Researcher: What surface does the binder cover on this target, a helix-turn-helix transcriptional regulator from Acetobacteraceae? The binder is an 85-residue minibinder.

The target sequence is MSPVSLLSIREVASRVGLSSGYLRKLVIAQKFPAPSHRFGPRAVRWLDSDLEAWLKKNASKRGGPKDDERNKE

The starting design is NAAAAEGGEAGETRRSWRFFLRMEDYVNRAARRSGQERMARRLFDDMDDLMEIMPARDAARLLLRKYYRRMSPEIRRALRRLIAQ

The predicted pose of the binder on its target:
Amino acid sequence: MSPVSLLSIREVASRVGLSSGYLRKLVIAQKFPAPSHRFGPRAVRWLDSDLEAWLKKNASKRGGPKDDERNKE
Amino acid sequence: NAAAAEGGEAGETRRSWRFFLRMEDYVNRAARRSGQERMARRLFDDMDDLMEIMPARDAARLLLRKYYRRMSPEIRRALRRLIAQ
Repeated sequence: MSPVSLLSIREVASRVGLSSGYLRKLVIAQKFPAPSHRFGPRAVRWLDSDLEAWLKKNASKRGGPKDDERNKE
Repeated sequence: NAAAAEGGEAGETRRSWRFFLRMEDYVNRAARRSGQERMARRLFDDMDDLMEIMPARDAARLLLRKYYRRMSPEIRRALRRLIAQ
């Protein structure tokens, strides 16, 4: 079974540990993948594979020395 | 092609999300002033669901009526201002 899962914004938010509102801001700012499927202008979904790819790409960046440099100025 | 797919419907999605972000801003401020942060969270959870099946402004109207007696006057005013825009 190779299921193609379509995720709602609530499901995506839950998986990435963000609020739905913050996630909407990221999508509007083009800092998060756009939804891949639409069932109407207000009903949008993400492919699980697109989310997984994005998480892999960004997870390796979080492990770097930046976490040690919390003084961001 | 991706640009065409984002044209009309993508614009409607973005417009609805901007309405919701504005709702969050107005309602959170009102909730803080009146100690009703739990009510605010309930409104936003319901809004997430309702926006999939109705226009965002209609969802806000429905929520104003559904929770009217439980809302503080501050939240009622915030929602009315939002809906009137």

Modeller: It covers a helical face and the neighbouring strands and loops. The target's V27, I28, V44 and W46 form a hydrophobic patch, surrounded by its positively charged R10, R24, K25, R38, R42 and R45. The binder meets this surface mainly with its first two helices. All structures and outcomes here are computed, not measured.

Researcher: Each trial edits the binder and is compared with the incumbent, the best design so far. How does E to V at position 52 bind?

Modeller: It is predicted to bind far more weakly. The binder's E52, in helix 2, rests against the target's A43 and forms a salt bridge with R45. With valine, no reliable pose emerges, which suggests that the charge pair helps anchor this helix.

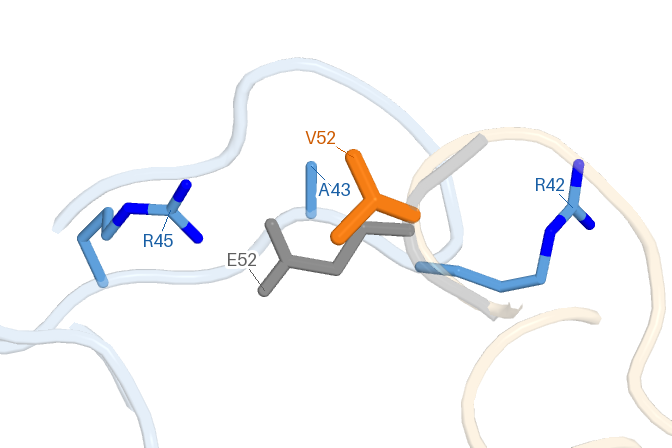
E to V at position 52 beside the target's R42, A43 and R45, with the old side chain gray, the new one orange and target residues blue. Here and below, any dashes link polar atoms that lie close in one sampled model; the text follows the consensus of the predictions, so the two can differ.

Researcher: Can I order E to Q at position 12 with T to N at position 13 without losing binding?

Modeller: Yes, predicted binding holds steady, so the incumbent stays. In helix 1, Q12 loosens the contact with the target's P41. N13 keeps threonine's hydrogen bond to the target's R38 and shifts its backbone partner from P41 to R42, so the amide seems a workable substitute.

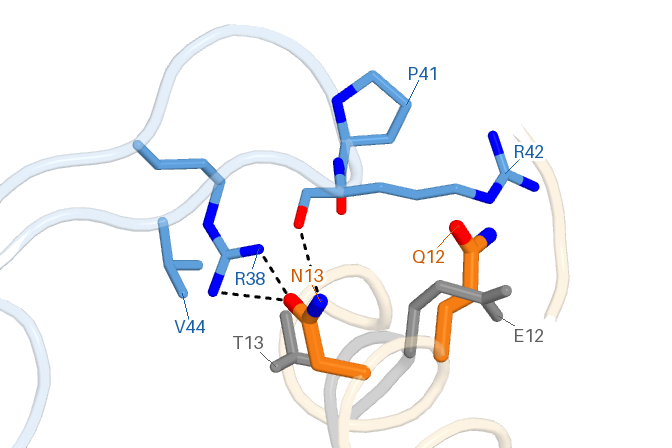
E to Q at position 12 and T to N at position 13, with the target's R38, P41 and R42.

Researcher: Does T to S at position 13 improve affinity?

Modeller: No, predicted affinity is poorer. Threonine hydrogen-bonds to the target's R38 and the P41 backbone, whereas the serine variant has no dependable pose. Serine keeps the hydroxyl, but may be too small or mobile to hold those bonds.

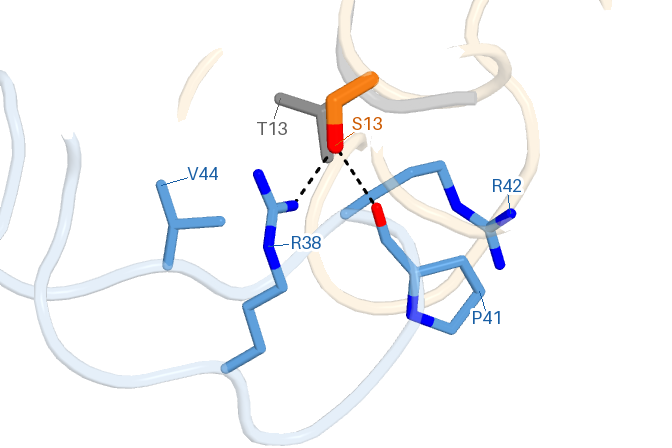
T to S at position 13, with the target's R38, P41 and R42.

Researcher: Does A to K at position 10 gain or lose affinity?

Modeller: Neither, in the prediction, and the edit is not kept. Both side chains only graze the target's R38, so the added charge probably stays at the margin.

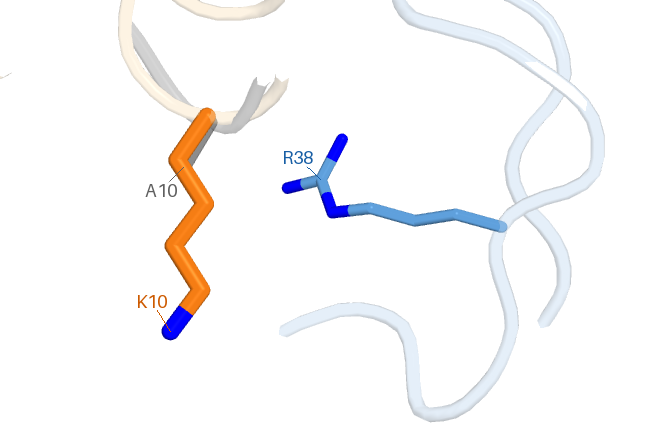
A to K at position 10, with the target's R38.

Researcher: Describe the binding with S to E at position 16.

Modeller: It is predicted to be tighter, and this becomes the incumbent. Serine in helix 1 hardly reaches the target's R42. Glutamate lies against it and forms a salt bridge, so the extra length and opposite charge plausibly explain the gain.

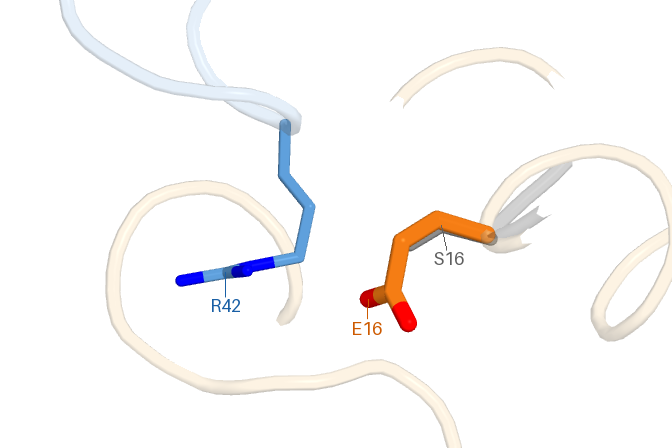
S to E at position 16, with the target's R42.

Researcher: Is W to V at position 17 safe to order?

Modeller: No, binding is expected to drop. Tryptophan spreads from helix 1 across the target's R24, V27, I28, V44 and W46. Valine reaches only R24 and I28, leaving much of the hydrophobic patch uncovered.

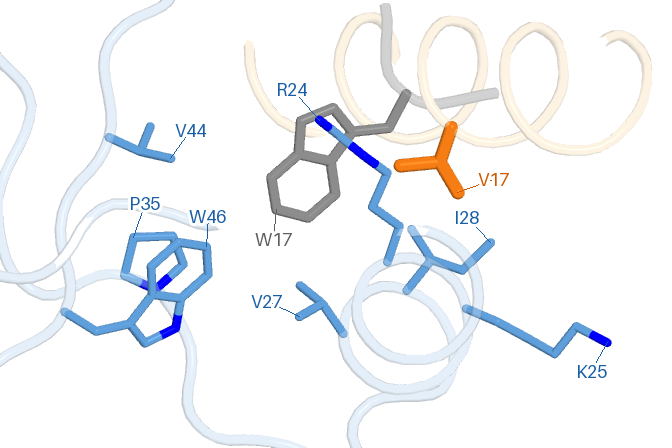
W to V at position 17, with the target's R24, V27, I28, V44 and W46.

Researcher: Is affinity better with W to Y at position 17 and M to R at position 51?

Modeller: No, predicted affinity is far poorer. Tyrosine picks up the target's I9 but loses V44 and W46. At the end of helix 2, methionine lies against the target's R42, while arginine hydrogen-bonds there but brings positive charge near the target's R24. Lost packing and repulsion could both contribute.

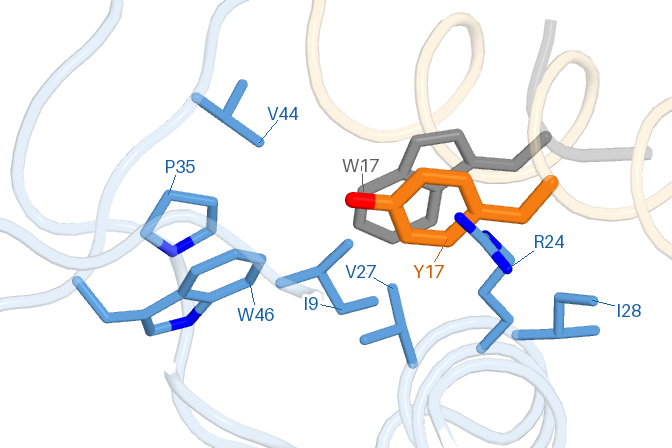
W to Y at position 17, with the target's I9, R24, V27, I28, V44 and W46.

Researcher: Is L to Y at position 21 a gain or a loss?

Modeller: A large predicted loss. Both residues sit against the target's K25, but with tyrosine the binder's W17 loses the target's W46, and its R18 loses the target's I28. The bulkier ring may disturb how helix 1 settles.

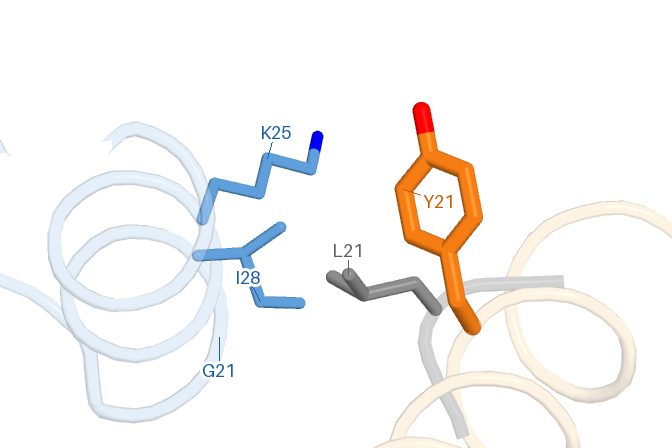
L to Y at position 21, with the target's G21, K25 and I28.

Researcher: How does E to M at position 24 compare?

Modeller: It is predicted to bind just as the incumbent does, so it is not kept. Methionine rests on the target's G21, which glutamate only brushes. Meanwhile, the salt bridge to the target's R42 passes from the binder's E16 to its E12, and the changes may roughly cancel.

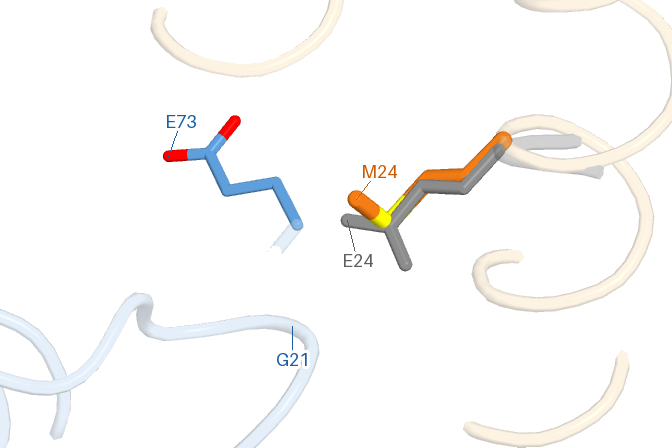
E to M at position 24, with the target's G21 and E73.

Researcher: Can I order A to V at position 10 with E to K at position 12 and keep binding?

Modeller: No, predicted binding drops. V10 still skims the target's R38 and K12 still touches P41, but the binder's E16 loses its salt bridge to R42. A lysine near that arginine may be unfavorable, though the two edits are not separated.

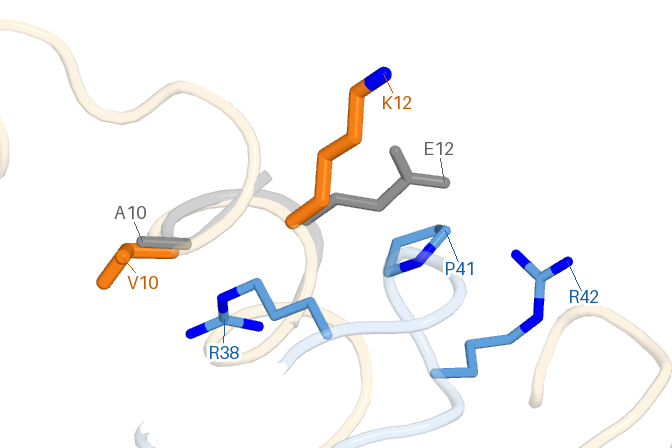
A to V at position 10 and E to K at position 12, with the target's R38, P41 and R42.

Researcher: Do P to Q at position 55 and A to W at position 56 raise affinity?

Modeller: No, computed affinity falls sharply. The loop proline leans on the target's R42, and the alanine starting helix 3 grazes it. Neither replacement keeps a lasting contact, and the binder shifts. Losing a rigid residue or adding bulk could reshape this turn.

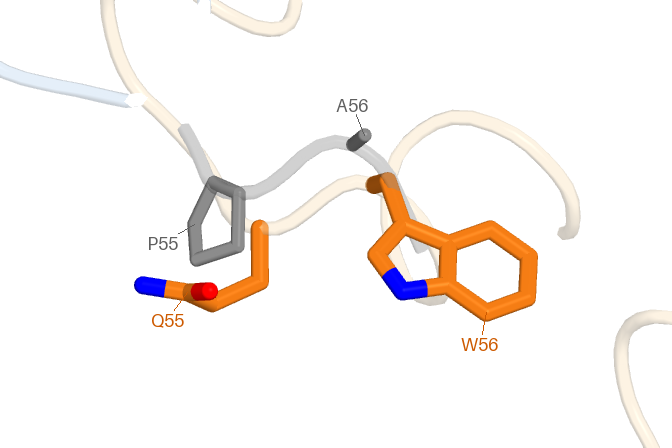
P to Q at position 55 and A to W at position 56, with the old binder laid onto the new pose and no target residue close enough to draw.

Researcher: Which way does T to V at position 13 move affinity?

Modeller: Down, in the prediction. Valine has a similar shape and nestles against the target's R38 and V44, but cannot make threonine's hydrogen bond to the P41 backbone. Taken with serine and asparagine, this suggests that the position needs both polarity and enough size.

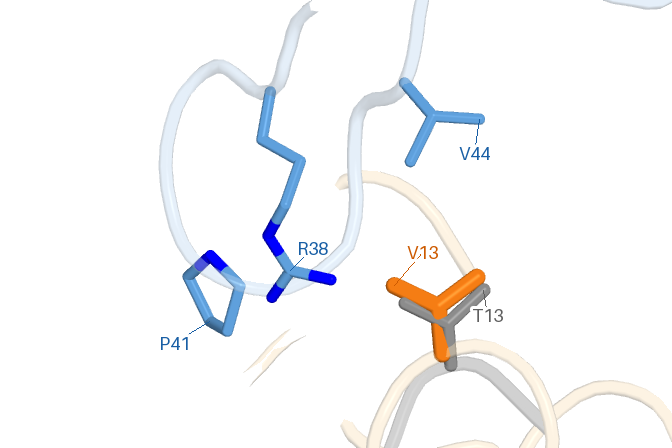
T to V at position 13, with the target's R38, P41 and V44.

Researcher: Describe the binding with A to G at position 10 and E to I at position 24.

Modeller: It is predicted to be much weaker. Old and new residues alike are only marginally in touch with the target's R38 and G21, yet the pose moves and the binder's W17 loses the target's W46. The edited contacts don't explain this, though glycine can destabilize a helix.

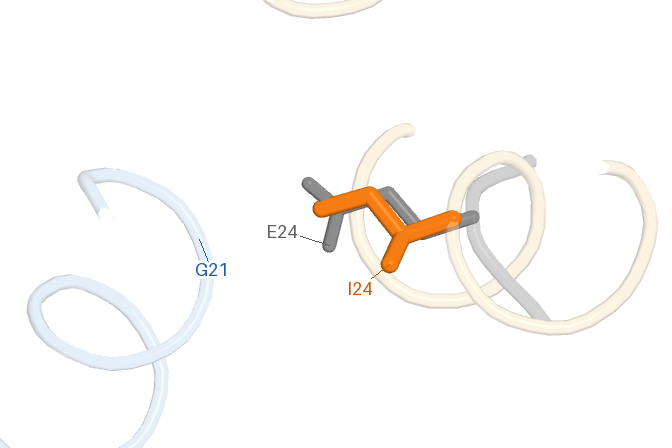
E to I at position 24, with the target's G21.

Researcher: Could I order A to H at position 10 with F to K at position 20 without a loss?

Modeller: No, a large drop is expected, and there is no trustworthy pose. Alanine only skirts the target's R38, but phenylalanine lies against the target's R24, where lysine would bring like charges together. That is a plausible cause, although histidine may contribute.

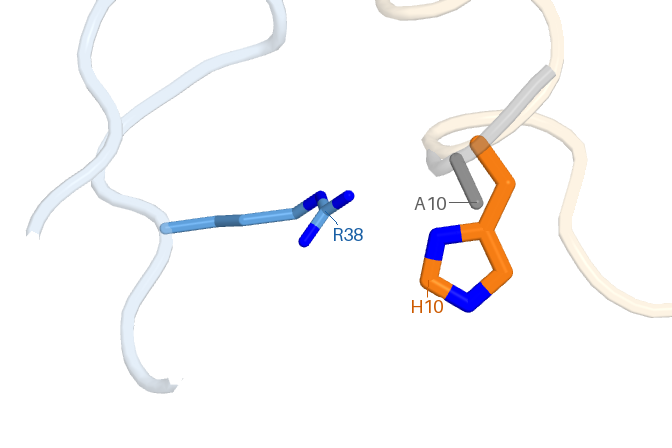
A to H at position 10, with the variant laid onto the earlier design's pose near the target's R38.

Researcher: Do L to F at position 21 and E to Q at position 24 give better affinity?

Modeller: No, predicted affinity is poorer. Phenylalanine extends leucine's contact with the target's K25 to R24 and I28, while glutamine lets go of G21. The binder's W17 also loses the target's V44. As with tyrosine, a ring here may unsettle nearby packing, though this pair cannot establish that.

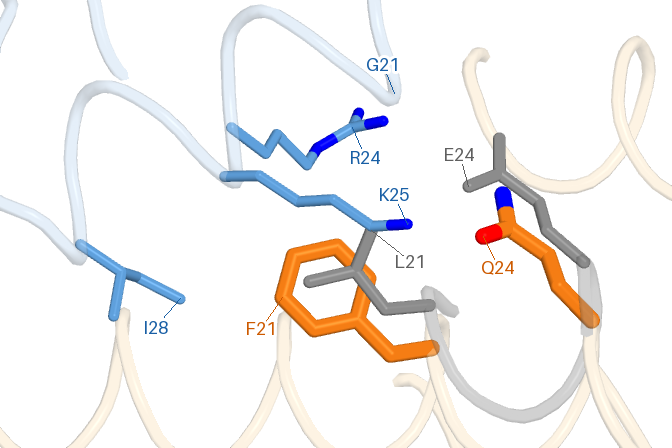
L to F at position 21 and E to Q at position 24, with the target's G21, R24, K25 and I28.

Researcher: Is affinity gained or lost with F to D at position 20 and L to R at position 21?

Modeller: Much is lost, by prediction. Aspartate replaces ring packing with a salt bridge to the target's R24, and arginine takes leucine's place against the target's K25. The pose shifts and the binder's W17 loses the target's W46. The new charge pair seems unable to make up for removing both hydrophobic side chains.

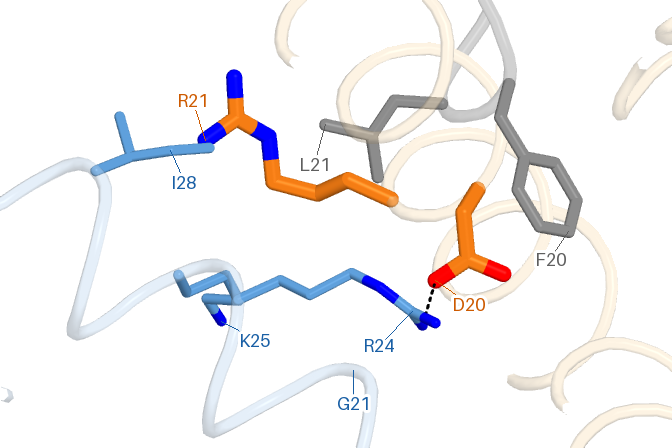
F to D at position 20 and L to R at position 21, with the target's G21, R24, K25 and I28.

Researcher: How does the binder fare with F to Y at position 19 and D to E at position 46?

Modeller: It is predicted to bind more tightly and becomes the incumbent. Neither position, in helix 1 or helix 2, holds a stable target contact before or after, so direct contacts don't explain the gain. Elsewhere, the binder's E12 gains a salt bridge to the target's R42, and its F20 reaches the target's G21.

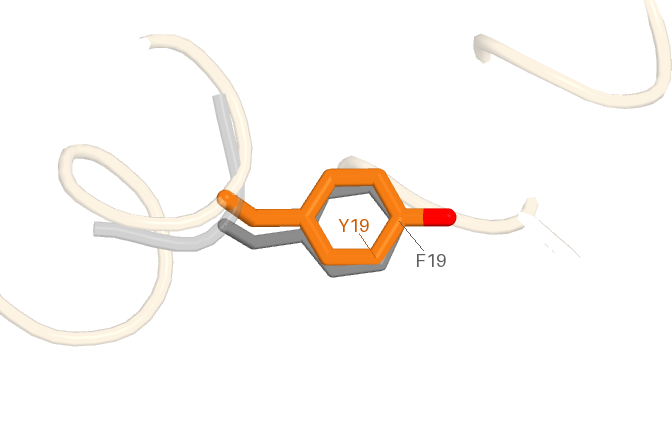
F to Y at position 19, with no target residue close enough to draw.

Researcher: Can I order D to Y at position 45 with L to R at position 62 and keep binding?

Modeller: Yes, predicted binding improves, and both edits carry forward. Aspartate in helix 2 scarcely meets the target's R10, whereas Y45 lies against it and hydrogen-bonds to it through the binder's backbone. Position 62, in helix 3, stays off the target. An aromatic ring suits arginine's flat charged group, but neither edit can be credited alone.

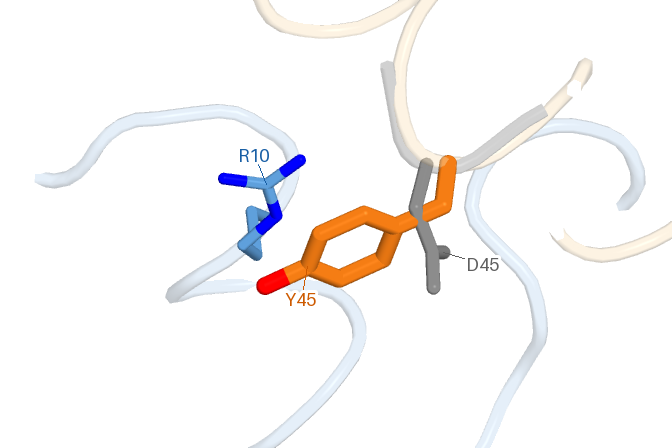
D to Y at position 45, with the target's R10.

Researcher: Do F to L at position 20 and L to A at position 21 improve affinity?

Modeller: No, predicted affinity is poorer. The smaller side chains still touch the target's R24 and K25 respectively, but both lose its G21. They probably cover this helix less fully.

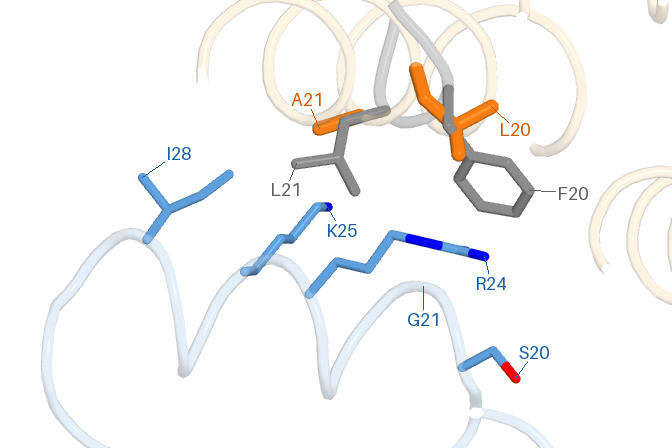
F to L at position 20 and L to A at position 21, with the target's S20, G21, R24, K25 and I28.

Researcher: Which design is best overall?

Modeller: The incumbent, which carries S to E at position 16, F to Y at position 19, D to Y at position 45, D to E at position 46 and L to R at position 62. It is predicted to bind far better than the start, with a confidently modelled interface.

Its sequence is NAAAAEGGEAGETRREWRYFLRMEDYVNRAARRSGQERMARRLFYEMDDLMEIMPARDAARRLLRKYYRRMSPEIRRALRRLIAQ

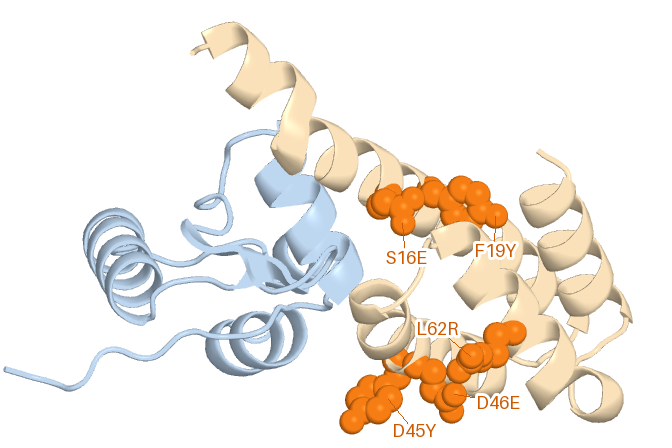
The whole final complex, with the target pale blue, the binder pale orange and the side chains that differ from the start as orange spheres.

Researcher: What does this target want from a binder?

Modeller: The predictions favor a hydrophobic centre ringed by partners for the target's arginines. At the centre, the binder's W17 covers the target's V27, I28, P35 and W46, while the binder's F20 and L21 lie along the target's G21, R24 and K25.

Around it, they favor acidic side chains: the binder's E9 pairs with the target's R38, E12 and E16 with R42, D48 with R24, D49 with R10, and E52 with R45. The binder's T13 supplies a hydrogen bond to R38, its Y45 lies against R10, and its P55 rests on R42.

They argue against valine at binder position 52, serine or valine at 13, shrinking 17, and putting a ring at 21. Less certainly, since these edits come in pairs, they discourage shrinking or charging 20 and 21, remodelling the turn at 55 and 56, and adding positive charge at 12 or 51, close to the target's arginines.